User: The target is a bacterial 14.7 kDa ribonuclease H-like protein.

Target sequence: MTLTIHIDGAARGNPGPAAFAAVFLQDGQLLLEEKQFVGKTTNNVAEYLALLHALRRAAQMGARRLHIFSDSELLVRQMTGVYQVRDPKLRQLYEQAQELVRQFEEVRLTHVPRKQNRQADKLCNQALDEAERLGLTDHHPS

Starting nanobody, numbered sequentially along the chain: QVQLVESGGGLVQVGGSLRLSCVVSGYLFNVLEVGWYRQAPGKRREMVADIDQDGDTKYAGSVKGRFTISRDNAKKTSYLQMNNVKPEDTGVYYCRLGGPNLYWGQGTQVTVSS

Predicted structure:
Amino acid sequence: MTLTIHIDGAARGNPGPAAFAAVFLQDGQLLLEEKQFVGKTTNNVAEYLALLHALRRAAQMGARRLHIFSDSELLVRQMTGVYQVRDPKLRQLYEQAQELVRQFEEVRLTHVPRKQNRQADKLCNQALDEAERLGLTDHHPS
Amino acid sequence: QVQLVESGGGLVQVGGSLRLSCVVSGYLFNVLEVGWYRQAPGKRREMVADIDQDGDTKYAGSVKGRFTISRDNAKKTSYLQMNNVKPEDTGVYYCRLGGPNLYWGQGTQVTVSS
Repeated sequence: MTLTIHIDGAARGNPGPAAFAAVFLQDGQLLLEEKQFVGKTTNNVAEYLALLHALRRAAQMGARRLHIFSDSELLVRQMTGVYQVRDPKLRQLYEQAQELVRQFEEVRLTHVPRKQNRQADKLCNQALDEAERLGLTDHHPS
Repeated sequence: QVQLVESGGGLVQVGGSLRLSCVVSGYLFNVLEVGWYRQAPGKRREMVADIDQDGDTKYAGSVKGRFTISRDNAKKTSYLQMNNVKPEDTGVYYCRLGGPNLYWGQGTQVTVSS
């Protein structure tokens, strides 16, 4: 089983209210769309959460070969060894993602412009909009 | 994959102190905020304290000056130090990692007796 996956992570502020999304396809057919509000964090953390989620979900679906598209150049370059991961918080996420990647026969990660990642971007915004409507993004504890 | 386990609850006398712990398994502790919430009998779950990834804290007005939240990223543990406890502090205390629909612990009972 080979899956094509589009991922996105977004934060409104850096750090700020954040979400991730993943869109799973097989042979051009949509299989699953997922989105999740995660609370306050950074853009780069949200992007890694999207990747980690996609890898775990793909394994649960029985996929052996993945082609993952991301509009995060940093994520793609770090995961493909072009950039070092210097941030200790990102390093831990990076190492976990690399461990998950080893469980597949093949994982290909490709950077795409945001215009080619519109459905995942839309899902992230939907998760953030819902969280804001429910008062989860501007909660001020007293 | 991610589990939160609270401990340290129990019976405490009015004016006494208690320290709660929340141990988080997995790799997400350092990248998400941690919150402590409580639910008194017959009441809604309410925020008690929150600590973000940089150590910045927020407190409910009812606990300011009495409770202290902290986090130890190396041990993947958050602490809630409860001092000068009052009867209204009685309830089940929950640890939360990230947003409200993400990760919760099972809760630990705190009972303040006079």

Expert: Every structure and every effect on binding here is a computed best guess, and none has been measured.

User: The first step mutates the nanobody's leucine 28 to tyrosine. Where does it land relative to the starting design, our incumbent?

Expert: Below it, in the predictions. In CDR1, Leu28 rests against the target's Leu49. Tyrosine keeps that contact, reaches Leu52 and hydrogen-bonds to Arg56, but the binder's neighboring Tyr27 loses the target's Leu52 and Leu93. The larger ring may gain its contacts at its neighbor's expense. Leucine stays.

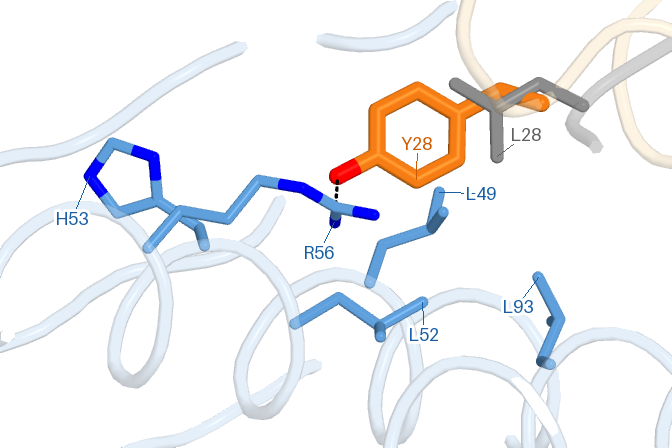
Leucine 28 to tyrosine, with the old side chain gray, the new one orange and target residues, including Leu49, Leu52 and Arg56, blue. These views use one predicted model apiece and draw its polar contacts as dashes; the text follows the consensus of the predictions, so the two can differ.

User: Is asparagine 30 to methionine bad news for binding?

Expert: No, it is predicted to be neutral. Asn30, also in CDR1, only grazes the target's Lys89 and Gln92. Methionine lies against Lys89, apparently to little benefit, so the incumbent stands.

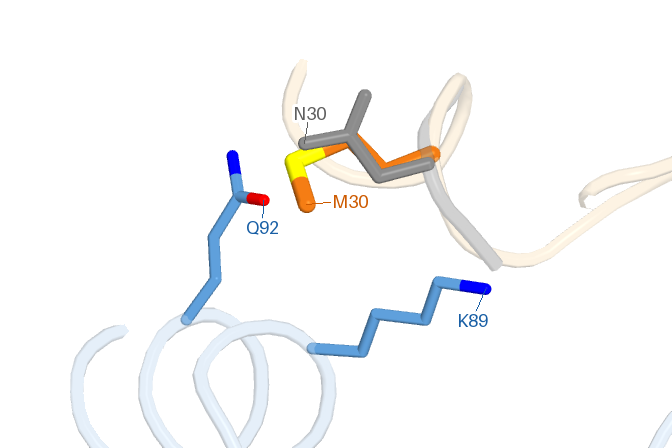
Asparagine 30 to methionine, with the target's Lys89 and Gln92.

User: Does tyrosine 59 to serine hold the target more tightly?

Expert: Seemingly not; the modelled grip stays similar. Tyr59, in CDR2, just brushes the target's Ser142, and serine has no lasting contact. The binder's Gln1 picks up the target's Arg56, without evident gain. The mutation is left behind.

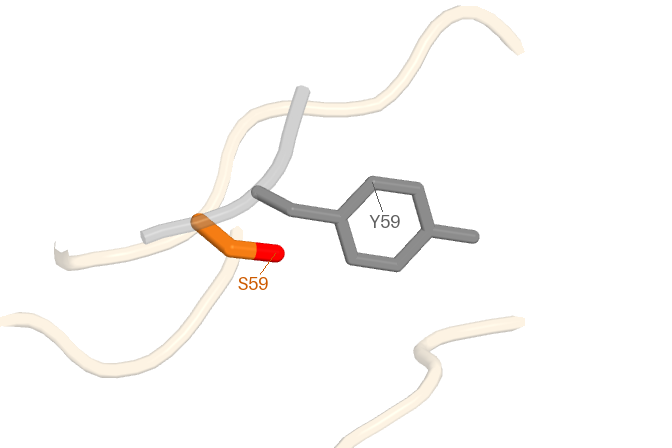
Tyrosine 59 to serine, with no target residue near enough to draw.

User: How does tyrosine 27 to leucine compare with the incumbent?

Expert: It is predicted to fall below it. The binder's Tyr27 lies against Leu52, Arg56, Leu93 and Gln96 on the target's helices and hydrogen-bonds to Arg56. Leucine touches only Gln92 and Gln96. The binder's Asn30 gains a hydrogen bond to Gln92, but its Pro100 loses the target's Phe37. Leucine probably lacks the reach and polar tip this spot favors.

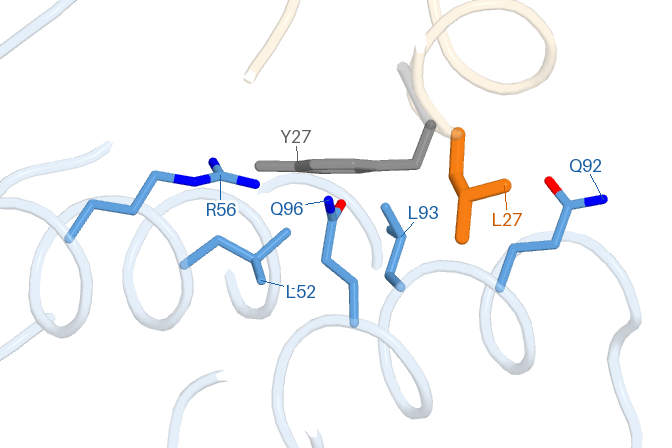
Tyrosine 27 to leucine, with the target's Leu52, Arg56, Gln92, Leu93 and Gln96.

User: Does tyrosine 59 to arginine hurt binding?

Expert: No, predicted binding is about the same. Like serine, arginine trades a faint touch on the target's Ser142 for no stable contact. With such different side chains tolerated, this position seems to contribute little. The incumbent keeps tyrosine.

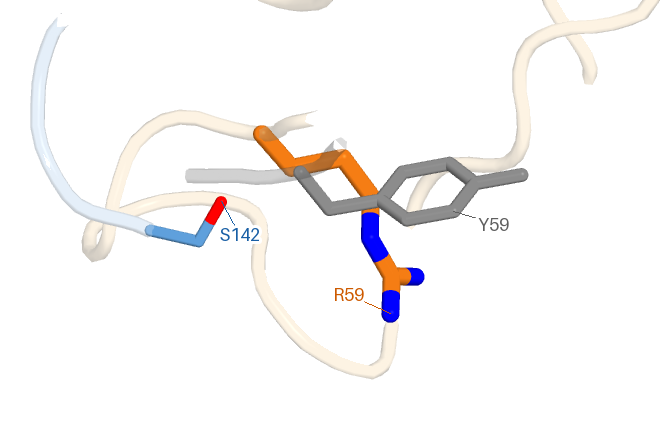
Tyrosine 59 to arginine, with the target's Ser142.

User: Does tyrosine 27 to tryptophan give a tighter hold?

Expert: Seemingly not; the computed grip loosens. Tryptophan still covers the target's Leu52, Leu93 and Gln96, and adds a hydrogen bond to Gln96. However, it loses both the packing and the hydrogen bond with Arg56, which suggests that a large aromatic ring alone is not enough.

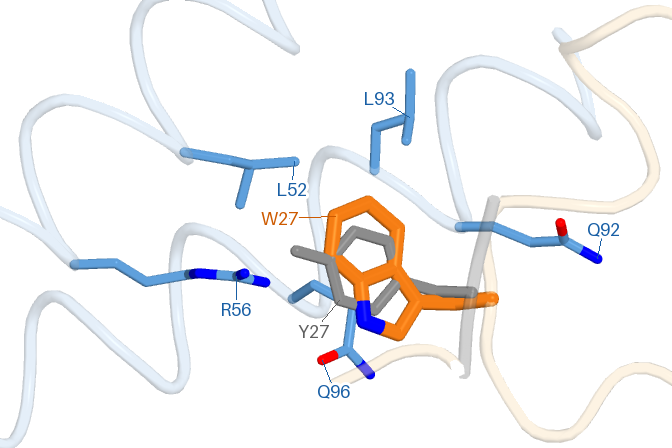
Tyrosine 27 to tryptophan, with the target's Leu52, Arg56, Leu93 and Gln96.

User: Where does tyrosine 27 to serine land?

Expert: Below the incumbent, as modelled. Serine offers a hydroxyl, but on a much shorter side chain. It hydrogen-bonds to the target's Gln96 and gives up all of tyrosine's packing, along with the bond to Arg56.

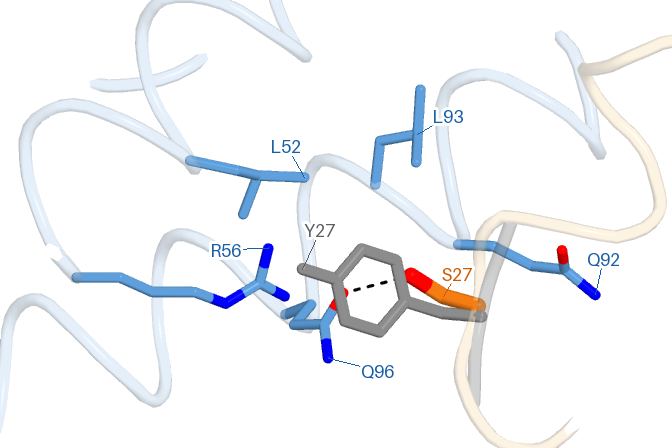
Tyrosine 27 to serine, with the target's Leu52, Arg56, Leu93 and Gln96.

User: Is glutamate 33 to leucine bad news for binding?

Expert: Yes, predicted binding suffers badly. Glu33, in CDR1, lies against the target's Lys40 and hydrogen-bonds to its backbone. Leucine's side chain can neither form that bond nor complement the lysine's charge. That is a plausible cause, but the variant has no reliable modelled placement in which to check it. Glutamate stays.

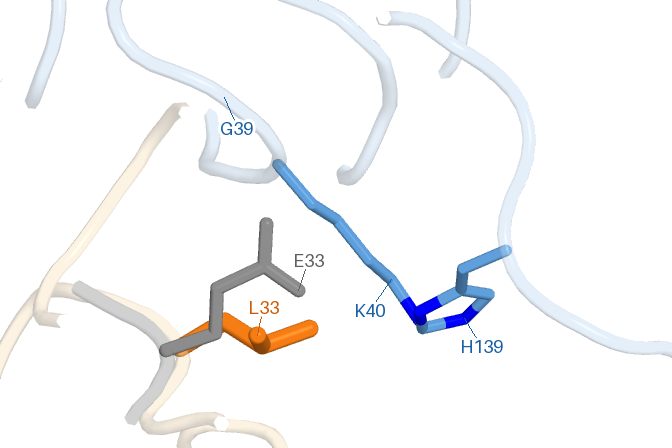
Glutamate 33 to leucine, with the target's Gly39, Lys40 and His139.

User: Does tyrosine 27 to glutamate tighten the grip?

Expert: Apparently not; the predicted hold weakens. Glutamate forms a salt bridge with the target's Arg56 and touches Leu52 and Gln96, but misses Leu93. As with leucine here, the binder's Asn30 gains a bond to Gln92 while its Pro100 loses Phe37. Tyrosine stays, perhaps because none of its replacements both covers Leu93 and bonds to Arg56.

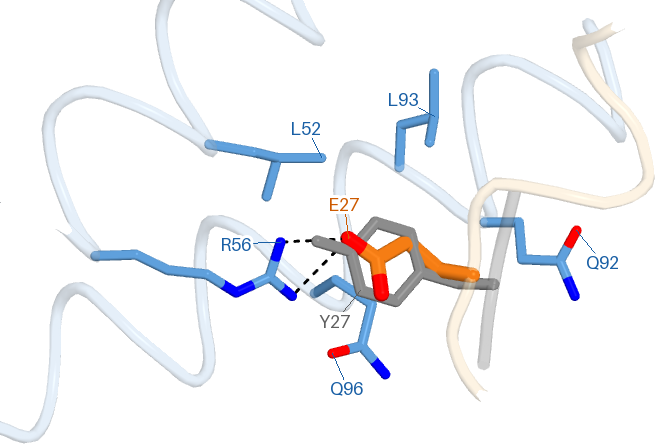
Tyrosine 27 to glutamate, with the target's Leu52, Arg56, Leu93 and Gln96.

User: Where does glycine 99 to phenylalanine fall against the incumbent?

Expert: Far below it, in the predictions. Gly99, in CDR3, makes a backbone-to-backbone hydrogen bond with Val38 on a target strand. The phenylalanine variant cannot be placed with confidence. Backbone pairing needs a close approach, which a bulky ring may obstruct, so glycine remains.

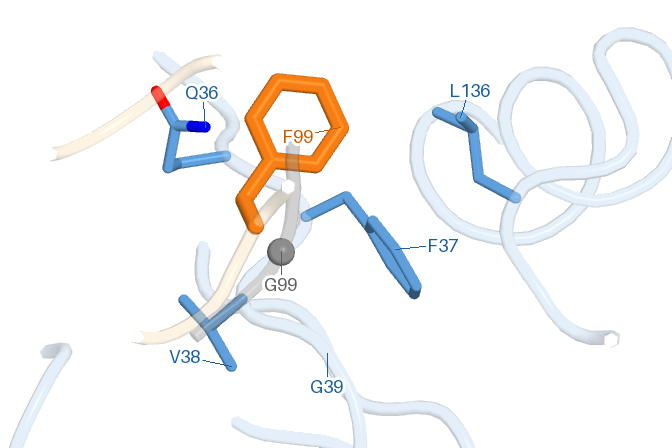
Glycine 99 to phenylalanine, with the target's Gln36, Phe37, Val38, Gly39 and Leu136.

User: Does binding suffer with glycine 98 to tryptophan?

Expert: Yes, it is predicted to suffer greatly. Gly98, also in CDR3, only skims the target's Val38 and Gly39, yet tryptophan leaves no trustworthy pose. A residue with little contact can still matter, possibly by leaving room or letting the loop bend.

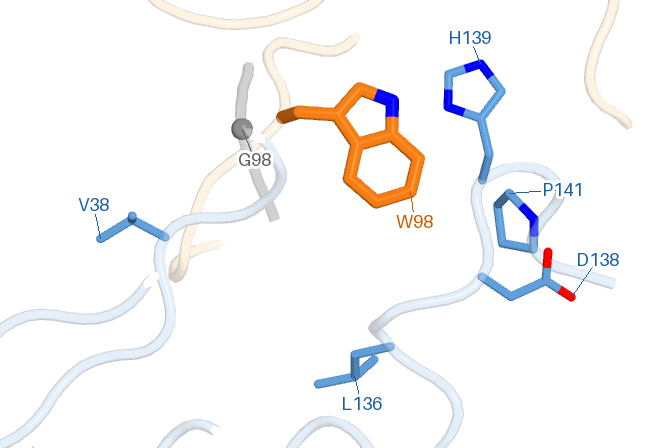
Glycine 98 to tryptophan, with the target's Val38, Leu136, Asp138, His139 and Pro141.

User: Does leucine 28 to glutamate hold on more tightly?

Expert: Seemingly yes; predicted binding improves, and this becomes the incumbent. Glu28 keeps leucine's contact with the target's Leu49, adds Leu52, forms a salt bridge with Arg56 and hydrogen-bonds to Gln96.

Its neighbors adjust. The binder's Tyr27 lets go of Leu52 and Arg56 but bonds to Gln96 through its backbone. The binder's Val2 now meets Arg56, and its Asn30 hydrogen-bonds to Gln92. Tyrosine at 28 also reaches Arg56, yet fares worse, so glutamate's negative charge and slimmer shape probably matter.

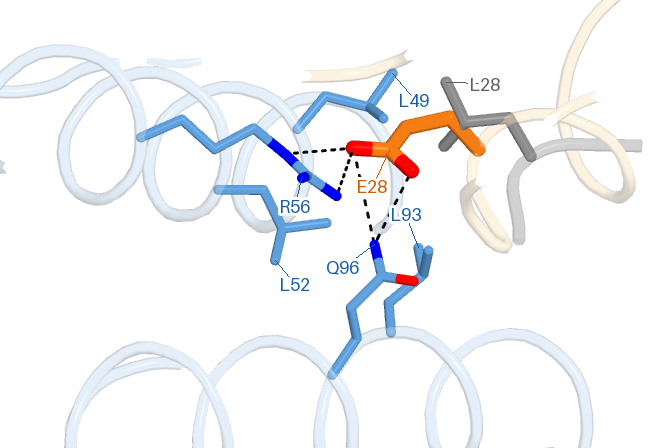
Leucine 28 to glutamate, with the target's Leu49, Leu52, Arg56 and Gln96.

User: Where does lysine 58 to histidine land relative to the new incumbent?

Expert: On par, as computed. Lys58, in CDR2, lightly touches the target's His139, His140 and Pro141. Histidine settles against His140, while the binder's Glu28 loses its bond to Gln96. These changes may offset each other, and lysine is kept.

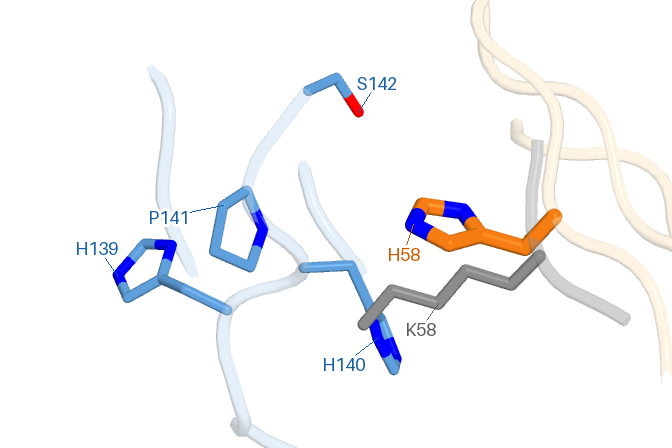
Lysine 58 to histidine, with the target's His139, His140, Pro141 and Ser142.

User: Is asparagine 30 to glycine bad for binding?

Expert: Yes, the predicted loss is large. In this incumbent, Asn30 hydrogen-bonds to the target's Gln92 and makes a backbone hydrogen bond with Lys89. Glycine scarcely reaches Lys89, and the whole pose shifts. The binder's Val2 loses Arg56, and its Glu28 loses the bond to Gln96. Methionine is tolerated before Glu28 arrives, so either these bonds matter more now or glycine makes the loop too flexible. Asparagine stays.

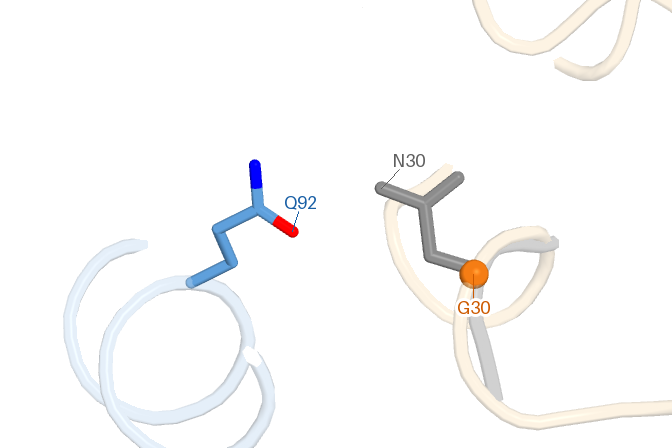
Asparagine 30 to glycine, with the target's Gln92.

User: Does glycine 98 to isoleucine strengthen the hold?

Expert: Seemingly not; the modelled grip loosens sharply. Glycine just grazes the target's Val38, and isoleucine, like tryptophan, yields no dependable pose. Both results suggest that this position needs glycine's small size or backbone freedom.

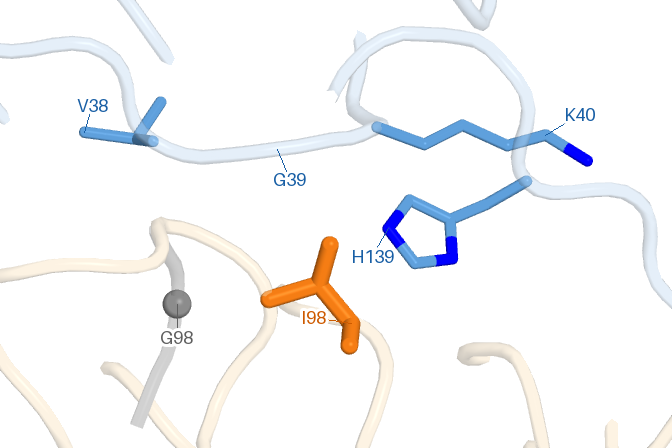
Glycine 98 to isoleucine, with the target's Val38, Gly39, Lys40 and His139.

User: Where does leucine 102 to tyrosine land?

Expert: Above the incumbent in the predictions, so it is carried forward. This CDR3 position lies against the target's Phe20, Gln36 and Val38 with either side chain. With tyrosine, the binder's adjacent Asn101 gains backbone and side-chain hydrogen bonds to Gln36, though its Val2 loses Arg56. The broad ring may fit the strand surface better and position its neighbor for those bonds.

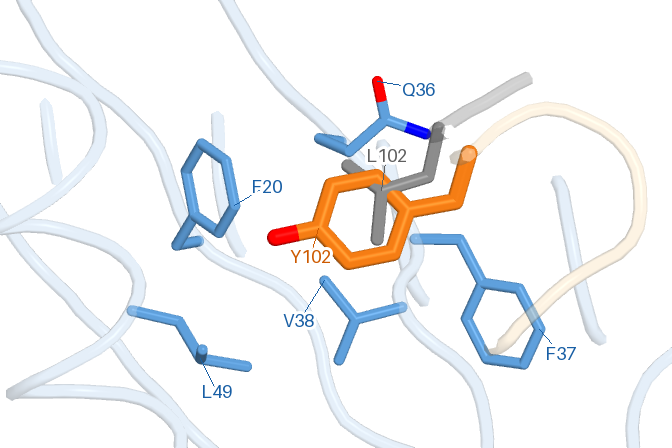
Leucine 102 to tyrosine, with the target's Phe20, Gln36, Phe37 and Val38.

User: Which design is best overall?

Expert: The one combining leucine 28 to glutamate with leucine 102 to tyrosine. It is predicted to bind far better than the start, with a confidently modelled interface.

Final sequence: QVQLVESGGGLVQVGGSLRLSCVVSGYEFNVLEVGWYRQAPGKRREMVADIDQDGDTKYAGSVKGRFTISRDNAKKTSYLQMNNVKPEDTGVYYCRLGGPNYYWGQGTQVTVSS

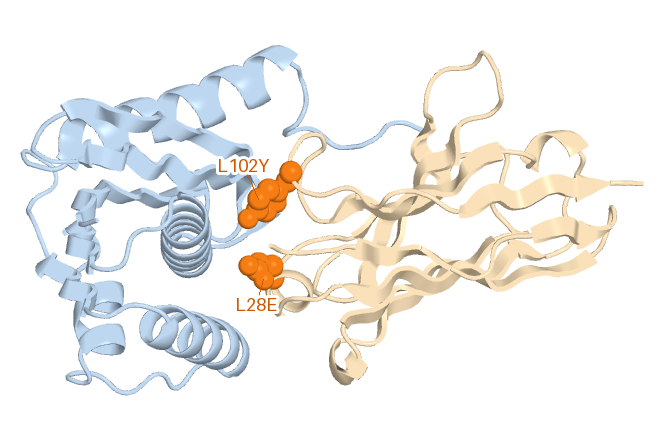
The final complex, with the target pale blue, the binder pale orange and the side chains of Glu28 and Tyr102 as orange spheres.

User: What does this target want from a binder?

Expert: The predictions favor CDR1 against the target's helices and CDR3 along its strand.

In CDR1, they favor glutamate at 28 to pair with the target's Arg56 and bond to Gln96, and asparagine at 30 for Lys89 and Gln92. Tyrosine is preferred at 27, ending up against Gln92 and Gln96, although its alternatives are compared only before Glu28 arrives. The binder's Val31, never varied, packs on Val45, Lys89 and Leu93 and makes a backbone bond to Thr41.

In CDR3, they favor glycines at 98 and 99, the latter pairing with the target's Val38 backbone, and tyrosine at 102 over Phe20, Gln36 and Val38. Between them, the binder's Pro100 rests on Phe37 and Leu136, and its Asn101 bonds to Gln36.

The predictions argue against bulk at 98 or 99, glycine at 30 and tyrosine at 28. They also disfavor leucine at 33, even though Glu33 is not among the final design's main contacts. The mutations at 58 and 59, beside the target's tail, make little predicted difference.